Student: The target is a bacterial DUF5615 domain-containing protein: MRLLSDENFNGNIVRGLFLRQPSLDLLRVQDVNLLHVDDPEILEWAAKNNRILLTHDRATMPDFAYERLFKNQKMSGMFVVSDRMSVRQAIDELLLIIEVTEQSEWDAKVLYLPLD

The starting nanobody is: EVQLVESGGGVVQPGRSLRLSCAASGFTISDYSMHWVRQAPGKGLEWIGNILRSGRKYYNPSLKSLVTISRDDSTNTLYLQMNSLRAEDTAIYYCAREIDEENVIHFGMEFLDYWGKGTLVTVSS

A model of the two together, with the target as the first chain:
Amino acid sequence: MRLLSDENFNGNIVRGLFLRQPSLDLLRVQDVNLLHVDDPEILEWAAKNNRILLTHDRATMPDFAYERLFKNQKMSGMFVVSDRMSVRQAIDELLLIIEVTEQSEWDAKVLYLPLD
Amino acid sequence: EVQLVESGGGVVQPGRSLRLSCAASGFTISDYSMHWVRQAPGKGLEWIGNILRSGRKYYNPSLKSLVTISRDDSTNTLYLQMNSLRAEDTAIYYCAREIDEENVIHFGMEFLDYWGKGTLVTVSS
């Protein structure tokens, strides 16, 4: 599964994911020169590069996802991780999703964590 | 059986307001994300907006200042308020239900499993 984390995504979650799965294909916006880039541009880059976006932004990032829908533009998916989750719970749930689902299942979808 | 029935369409003058209703039966409307979609003559489907299970709403940015979606859970009814109507708002207006997938919001009309038959709005002087 190919992932992209936005600039405000908790670095402890990213580090913990790599500790548990060293082969994880996760890039950060810092790694691809997308720092200080507007959210719609991040979503466009993620779609072009077939990456699911990891974010804590439940306030405005879904608005930009809906904007892509009405423009008939692709979206490779998004995982919105609550900033109220513990780092351990976020890592456990993200790794479960990565293990039990395929990348293409998330096209045009937003998943909210924690899982119920 | 799941059923959605739109009403409130008709002929209306430019600049006027109109409220459309969508009566739902066979399911509880607050358990699903509900959508409004329209189709102008000779055009494709245009997404208007939605209301999620939580009550949060999203709108097509080009229509955001002109429309309001609301829901009355006690009557199991979805509403679309349209203001300052223009001739280009002439269309068949549909309500539709999004498939229920836990913790997931869907971004595409292919995820709308039940549609009403639509109600025609004609904006004409």

Tutor: All structures and binding outcomes here are computed predictions, not laboratory measurements.

Student: Numbering each chain sequentially, what does Asn103→Gly in the binder's CDR3 do?

Tutor: Predicted affinity is lower. Asn103 pairs its backbone with target Tyr112, hydrogen-bonds to the target backbone at Tyr112, Pro114 and Asp116, and rests against Leu115. Glycine has no side chain to offer, which probably matters, but the mutant cannot be placed reliably on the target.

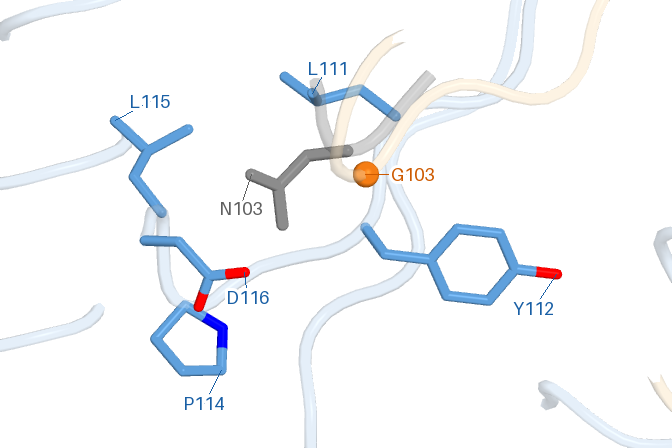
Asn103→Gly near target Tyr112, Pro114 and Asp116, with the old side chain gray, the replacement orange and target residues blue. These views use one predicted model apiece and draw its polar contacts as dashes; a bond that most other predictions lack is treated as absent in the text.

Student: And Asn103→His?

Tutor: It comes out behind in the prediction, with no trustworthy binding geometry. Histidine can form hydrogen bonds, but its ring may not meet the target backbone as the smaller amide does.

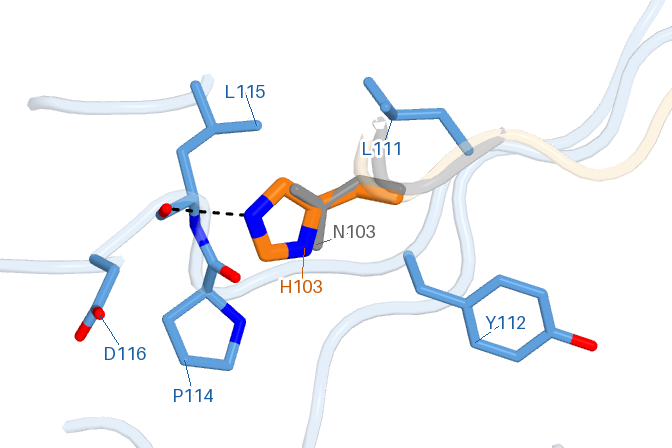
Asn103→His beside target Tyr112, Pro114 and Asp116.

Student: What about Asn103→Arg?

Tutor: This mutant is expected to be a far weaker binder. Its placement is also uncertain, so I can only infer that a long, charged side chain fits poorly where asparagine sits. The parent sequence keeps Asn103.

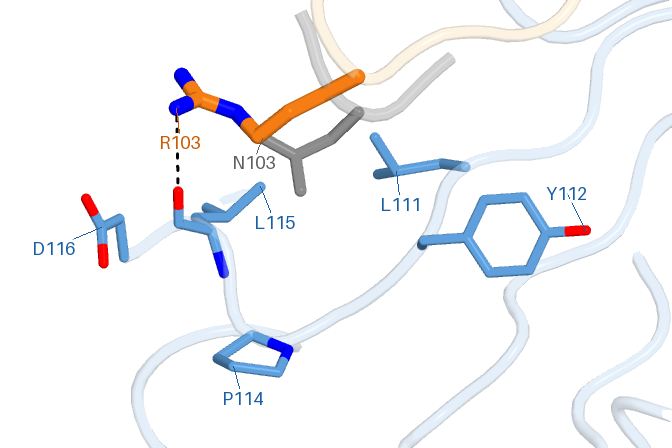
Asn103→Arg beside target Tyr112, Leu115 and Asp116.

Student: Further along CDR3, how does Phe107→Lys fare?

Tutor: It falls far behind in the prediction. Phe107 nestles among target Ala65, Tyr66, Met75, Ala108, Lys109 and Val110, with a backbone hydrogen bond to Ala108. No dependable complex emerges for lysine, but burying a charge in this largely nonpolar pocket is likely to be costly.

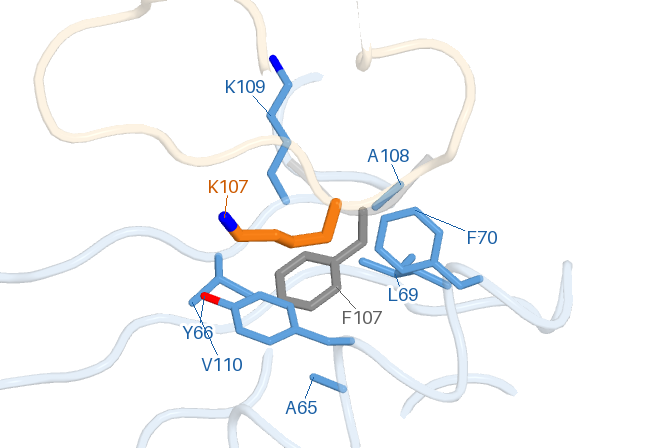
Phe107→Lys among target Ala65, Tyr66, Ala108 and Val110.

Student: And Phe107→Leu?

Tutor: Predicted affinity is much higher, and this becomes the parent sequence. Leucine keeps the backbone bond and most of the pocket contacts, exchanging target Lys109 for Leu69. Binder Ile105 also comes to touch target Tyr66. A smaller hydrophobic side chain may let the loop settle more comfortably.

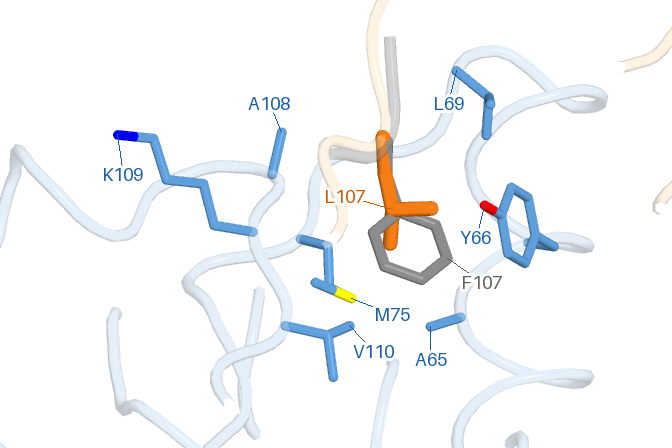
Phe107→Leu among target Tyr66, Leu69, Met75 and Ala108.

Student: What happens with Leu52→Trp in CDR2?

Tutor: The mutant is expected to be a weaker binder, so Leu52 stays. Leucine only grazes target Tyr66, whereas tryptophan hydrogen-bonds to it and lies against both Tyr66 and Tyr112. These added contacts do not explain the decline.

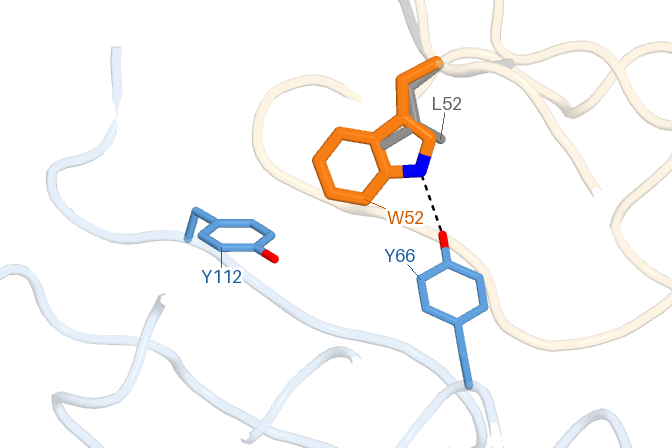
Leu52→Trp next to target Tyr66 and Tyr112.

Student: How about Tyr58→Met, also in CDR2?

Tutor: It comes out behind the parent sequence in the prediction. The binder's tyrosine leans on target Asp63 and Tyr66, while methionine reaches only Tyr66. Binder Phe111 also loses touch with target Ala108. A flexible chain may cover this surface less well than a flat ring.

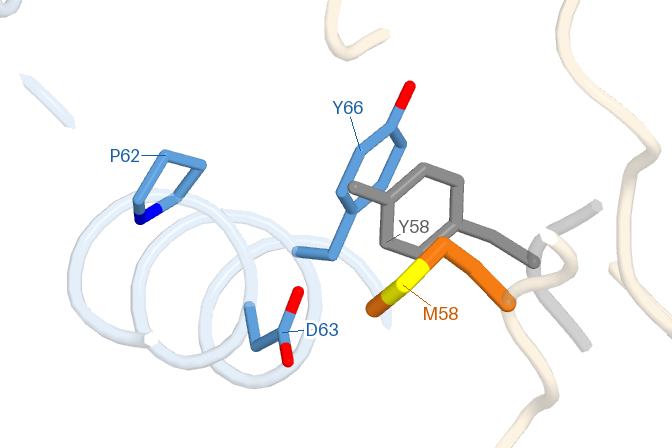
Tyr58→Met with target Pro62, Asp63 and Tyr66.

Student: What does Asn50→Pro do in the same loop?

Tutor: It raises predicted affinity and joins the parent sequence. A hydrogen bond to target Tyr66 gives way to a nonpolar contact with that residue. Binder Tyr58 gains a hydrogen bond to target Asp63 and a contact with Phe70, while binder Trp47 parts from target Tyr66 and binder Leu107 from target Val110. Proline's rigidity may help position its neighbors, though the contacts give a mixed picture.

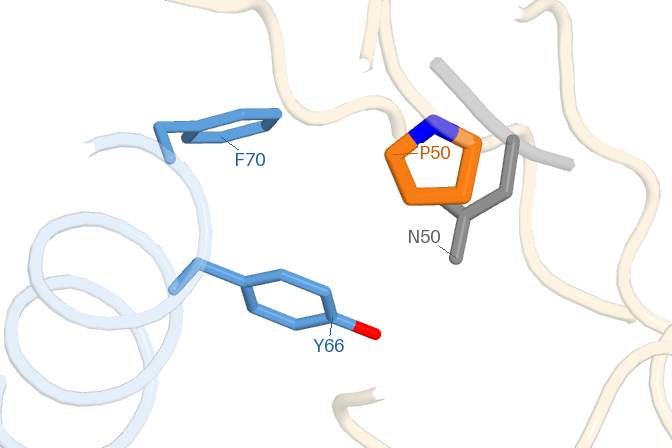
Asn50→Pro near target Tyr66 and Phe70.

Student: Back in CDR3, what about Ile105→Val?

Tutor: Predicted affinity is about the same, and the replacement is not kept. Valine preserves the backbone bond to target Val110 and still touches Tyr66 and Tyr112, but no longer nestles against Val110. Small gains elsewhere, such as binder Trp47 meeting target Tyr66, may offset the losses.

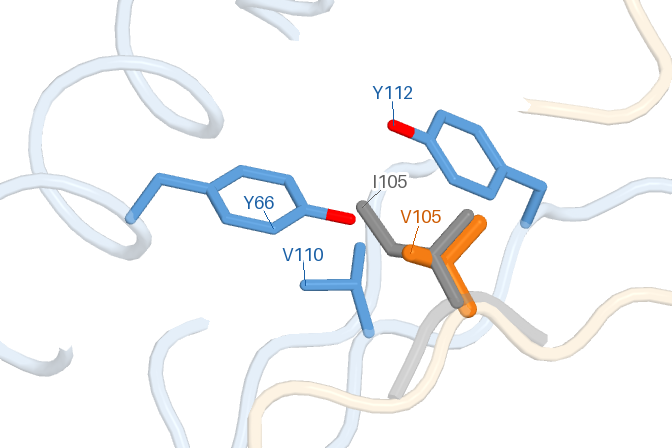
Ile105→Val with target Tyr66, Val110 and Tyr112.

Student: And Arg56→Lys in CDR2?

Tutor: It comes out roughly level in the prediction, so Arg56 remains. Lysine keeps the salt bridge to target Asp63 but loses the hydrogen bond to the backbone of Ala59. The positive charge seems to be the more important feature.

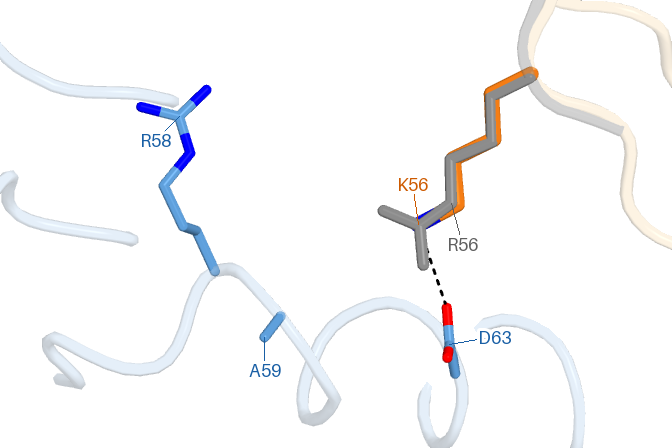
Arg56→Lys near target Arg58, Ala59 and Asp63.

Student: How does Leu107→Ile in CDR3 compare?

Tutor: Predicted affinity drops, and leucine stays. Isoleucine keeps all of leucine's partners and adds target Val110, while binder Trp47 regains target Tyr66, so the contacts do not account for the result. Perhaps branching next to the backbone suits this pocket less well.

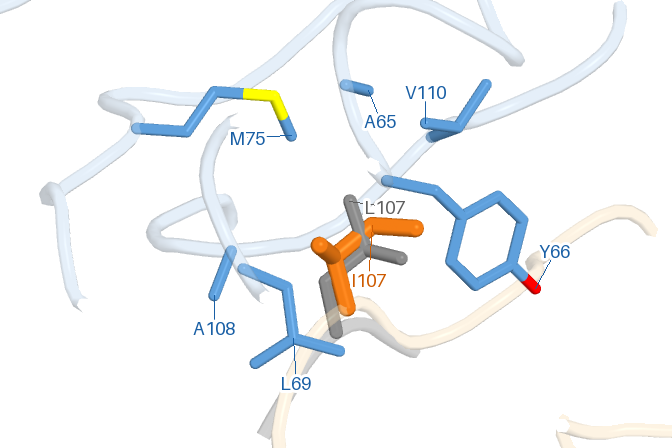
Leu107→Ile among target Tyr66, Leu69, Met75 and Val110.

Student: What does Ile105→Glu do?

Tutor: This mutant is expected to be a much stronger binder and becomes the parent sequence. Isoleucine offers only a nonpolar surface to target Tyr66 and Tyr112. Glutamate hydrogen-bonds to both, while still lying against Tyr112 and keeping the backbone bond to Val110. Tyrosine hydroxyls are good partners for a carboxylate, which plausibly explains the gain. Nearby, target Tyr66 trades binder Pro50 for Trp47, and binder Leu107 trades target Met75 for Val110.

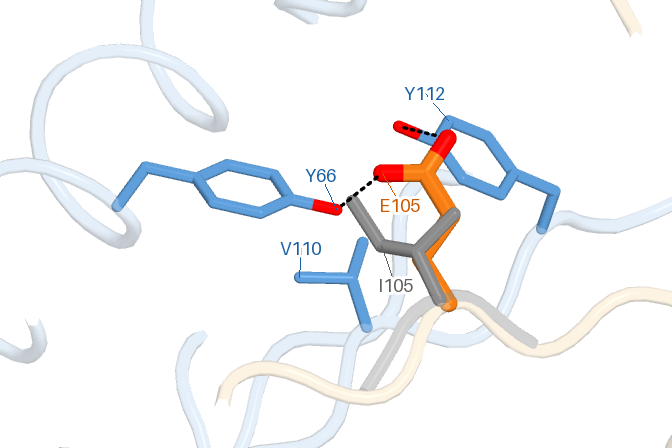
Ile105→Glu with target Tyr66, Val110 and Tyr112.

Student: What about Tyr58→Ile in CDR2?

Tutor: It trails in the prediction and is dropped. Isoleucine still touches target Tyr66 and Phe70 but loses all contact with Asp63, including the hydrogen bond. Binder Arg56 also lets go of the backbone of target Ala59. As with methionine, the missing ring may be responsible.

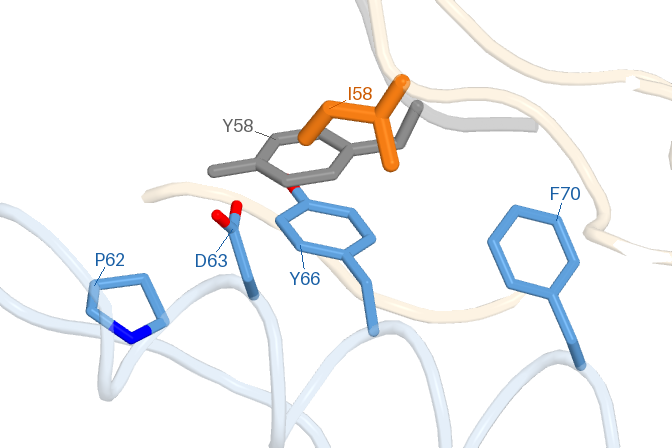
Tyr58→Ile with target Asp63, Tyr66 and Phe70.

Student: How does Arg56→Lys behave in the present parent sequence?

Tutor: Again predicted affinity hardly moves, and arginine is retained. The salt bridge to target Asp63 survives and the bond to Ala59 goes, just as before.

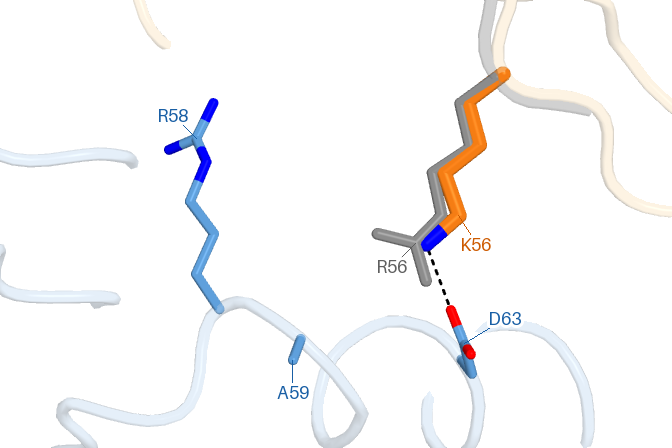
Arg56→Lys beside target Arg58, Ala59 and Asp63.

Student: And the binder's Tyr58→Phe?

Tutor: It is expected to bind about equally well, so tyrosine stays. Phenylalanine cannot hydrogen-bond to target Asp63, but its ring still covers Asp63, Tyr66 and Phe70, and also meets Pro62. Binder Arg56 gains a bond to the backbone of target Arg58. Alongside methionine and isoleucine, this suggests that the ring matters more than the hydroxyl.

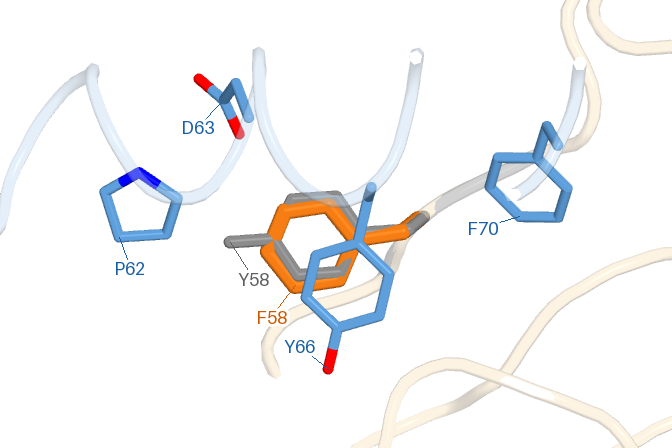
Tyr58→Phe with target Pro62, Asp63, Tyr66 and Phe70.

Student: What happens with Phe111→Leu in CDR3?

Tutor: Predicted affinity is lower, and the replacement is left out. Phenylalanine sits against target Ala108 and Lys109, whereas leucine merely brushes Lys109. The smaller side chain probably lacks the reach.

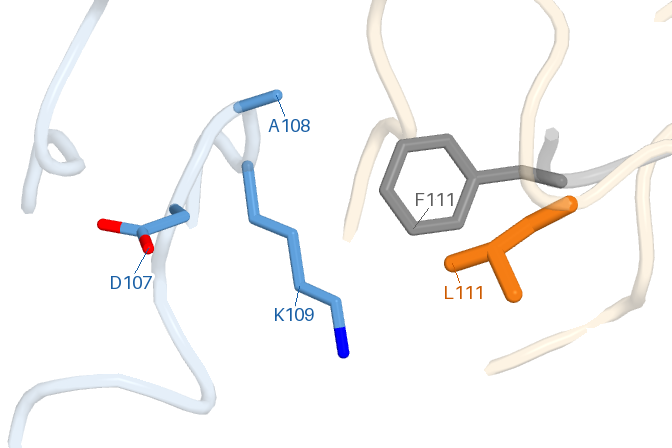
Phe111→Leu near target Asp107, Ala108 and Lys109.

Student: Which design is best overall?

Tutor: The one carrying Asn50→Pro, Ile105→Glu and Phe107→Leu. It comes out far ahead of the starting nanobody in the prediction, and its interface is modelled with confidence.

Its sequence is: EVQLVESGGGVVQPGRSLRLSCAASGFTISDYSMHWVRQAPGKGLEWIGPILRSGRKYYNPSLKSLVTISRDDSTNTLYLQMNSLRAEDTAIYYCAREIDEENVEHLGMEFLDYWGKGTLVTVSS

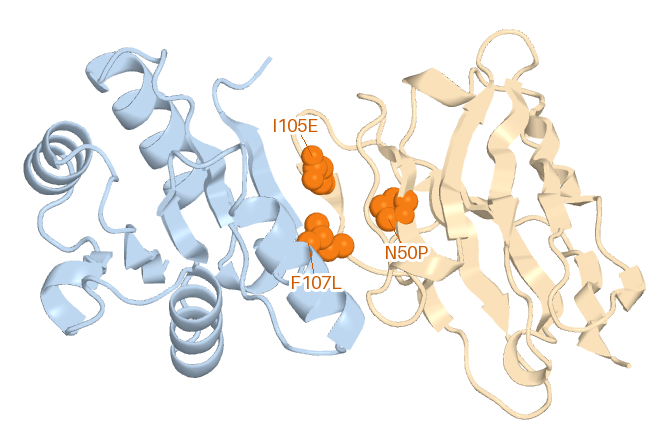
The final complex, with the target pale blue, the binder pale orange and the side chains of Pro50, Glu105 and Leu107 as orange spheres.

Student: So what does this target want from a binder?

Tutor: The predictions favor a CDR3 that pairs its backbone with target Ala108, Val110 and Tyr112. Along that loop, they prefer asparagine at 103 for the target's exposed backbone, glutamate at 105 for target Tyr66 and Tyr112, leucine at 107 for the nonpolar pocket, and phenylalanine at 111 beside target Lys109.

In CDR2, facing the target's helix, they favor proline at 50, an aromatic ring at 58, and either arginine or lysine at 56 opposite target Asp63. Framework Trp47 and Pro61 also meet that helix, and binder Glu101 forms a salt bridge with target Lys109, though no mutant tests these.

On the binder, the predictions argue against glycine, histidine or arginine at 103, lysine or isoleucine at 107, tryptophan at 52, and giving up the rings at 58 or 111. They favor side chains matched to each site in shape and polarity, and extra contacts alone do not ensure higher predicted affinity.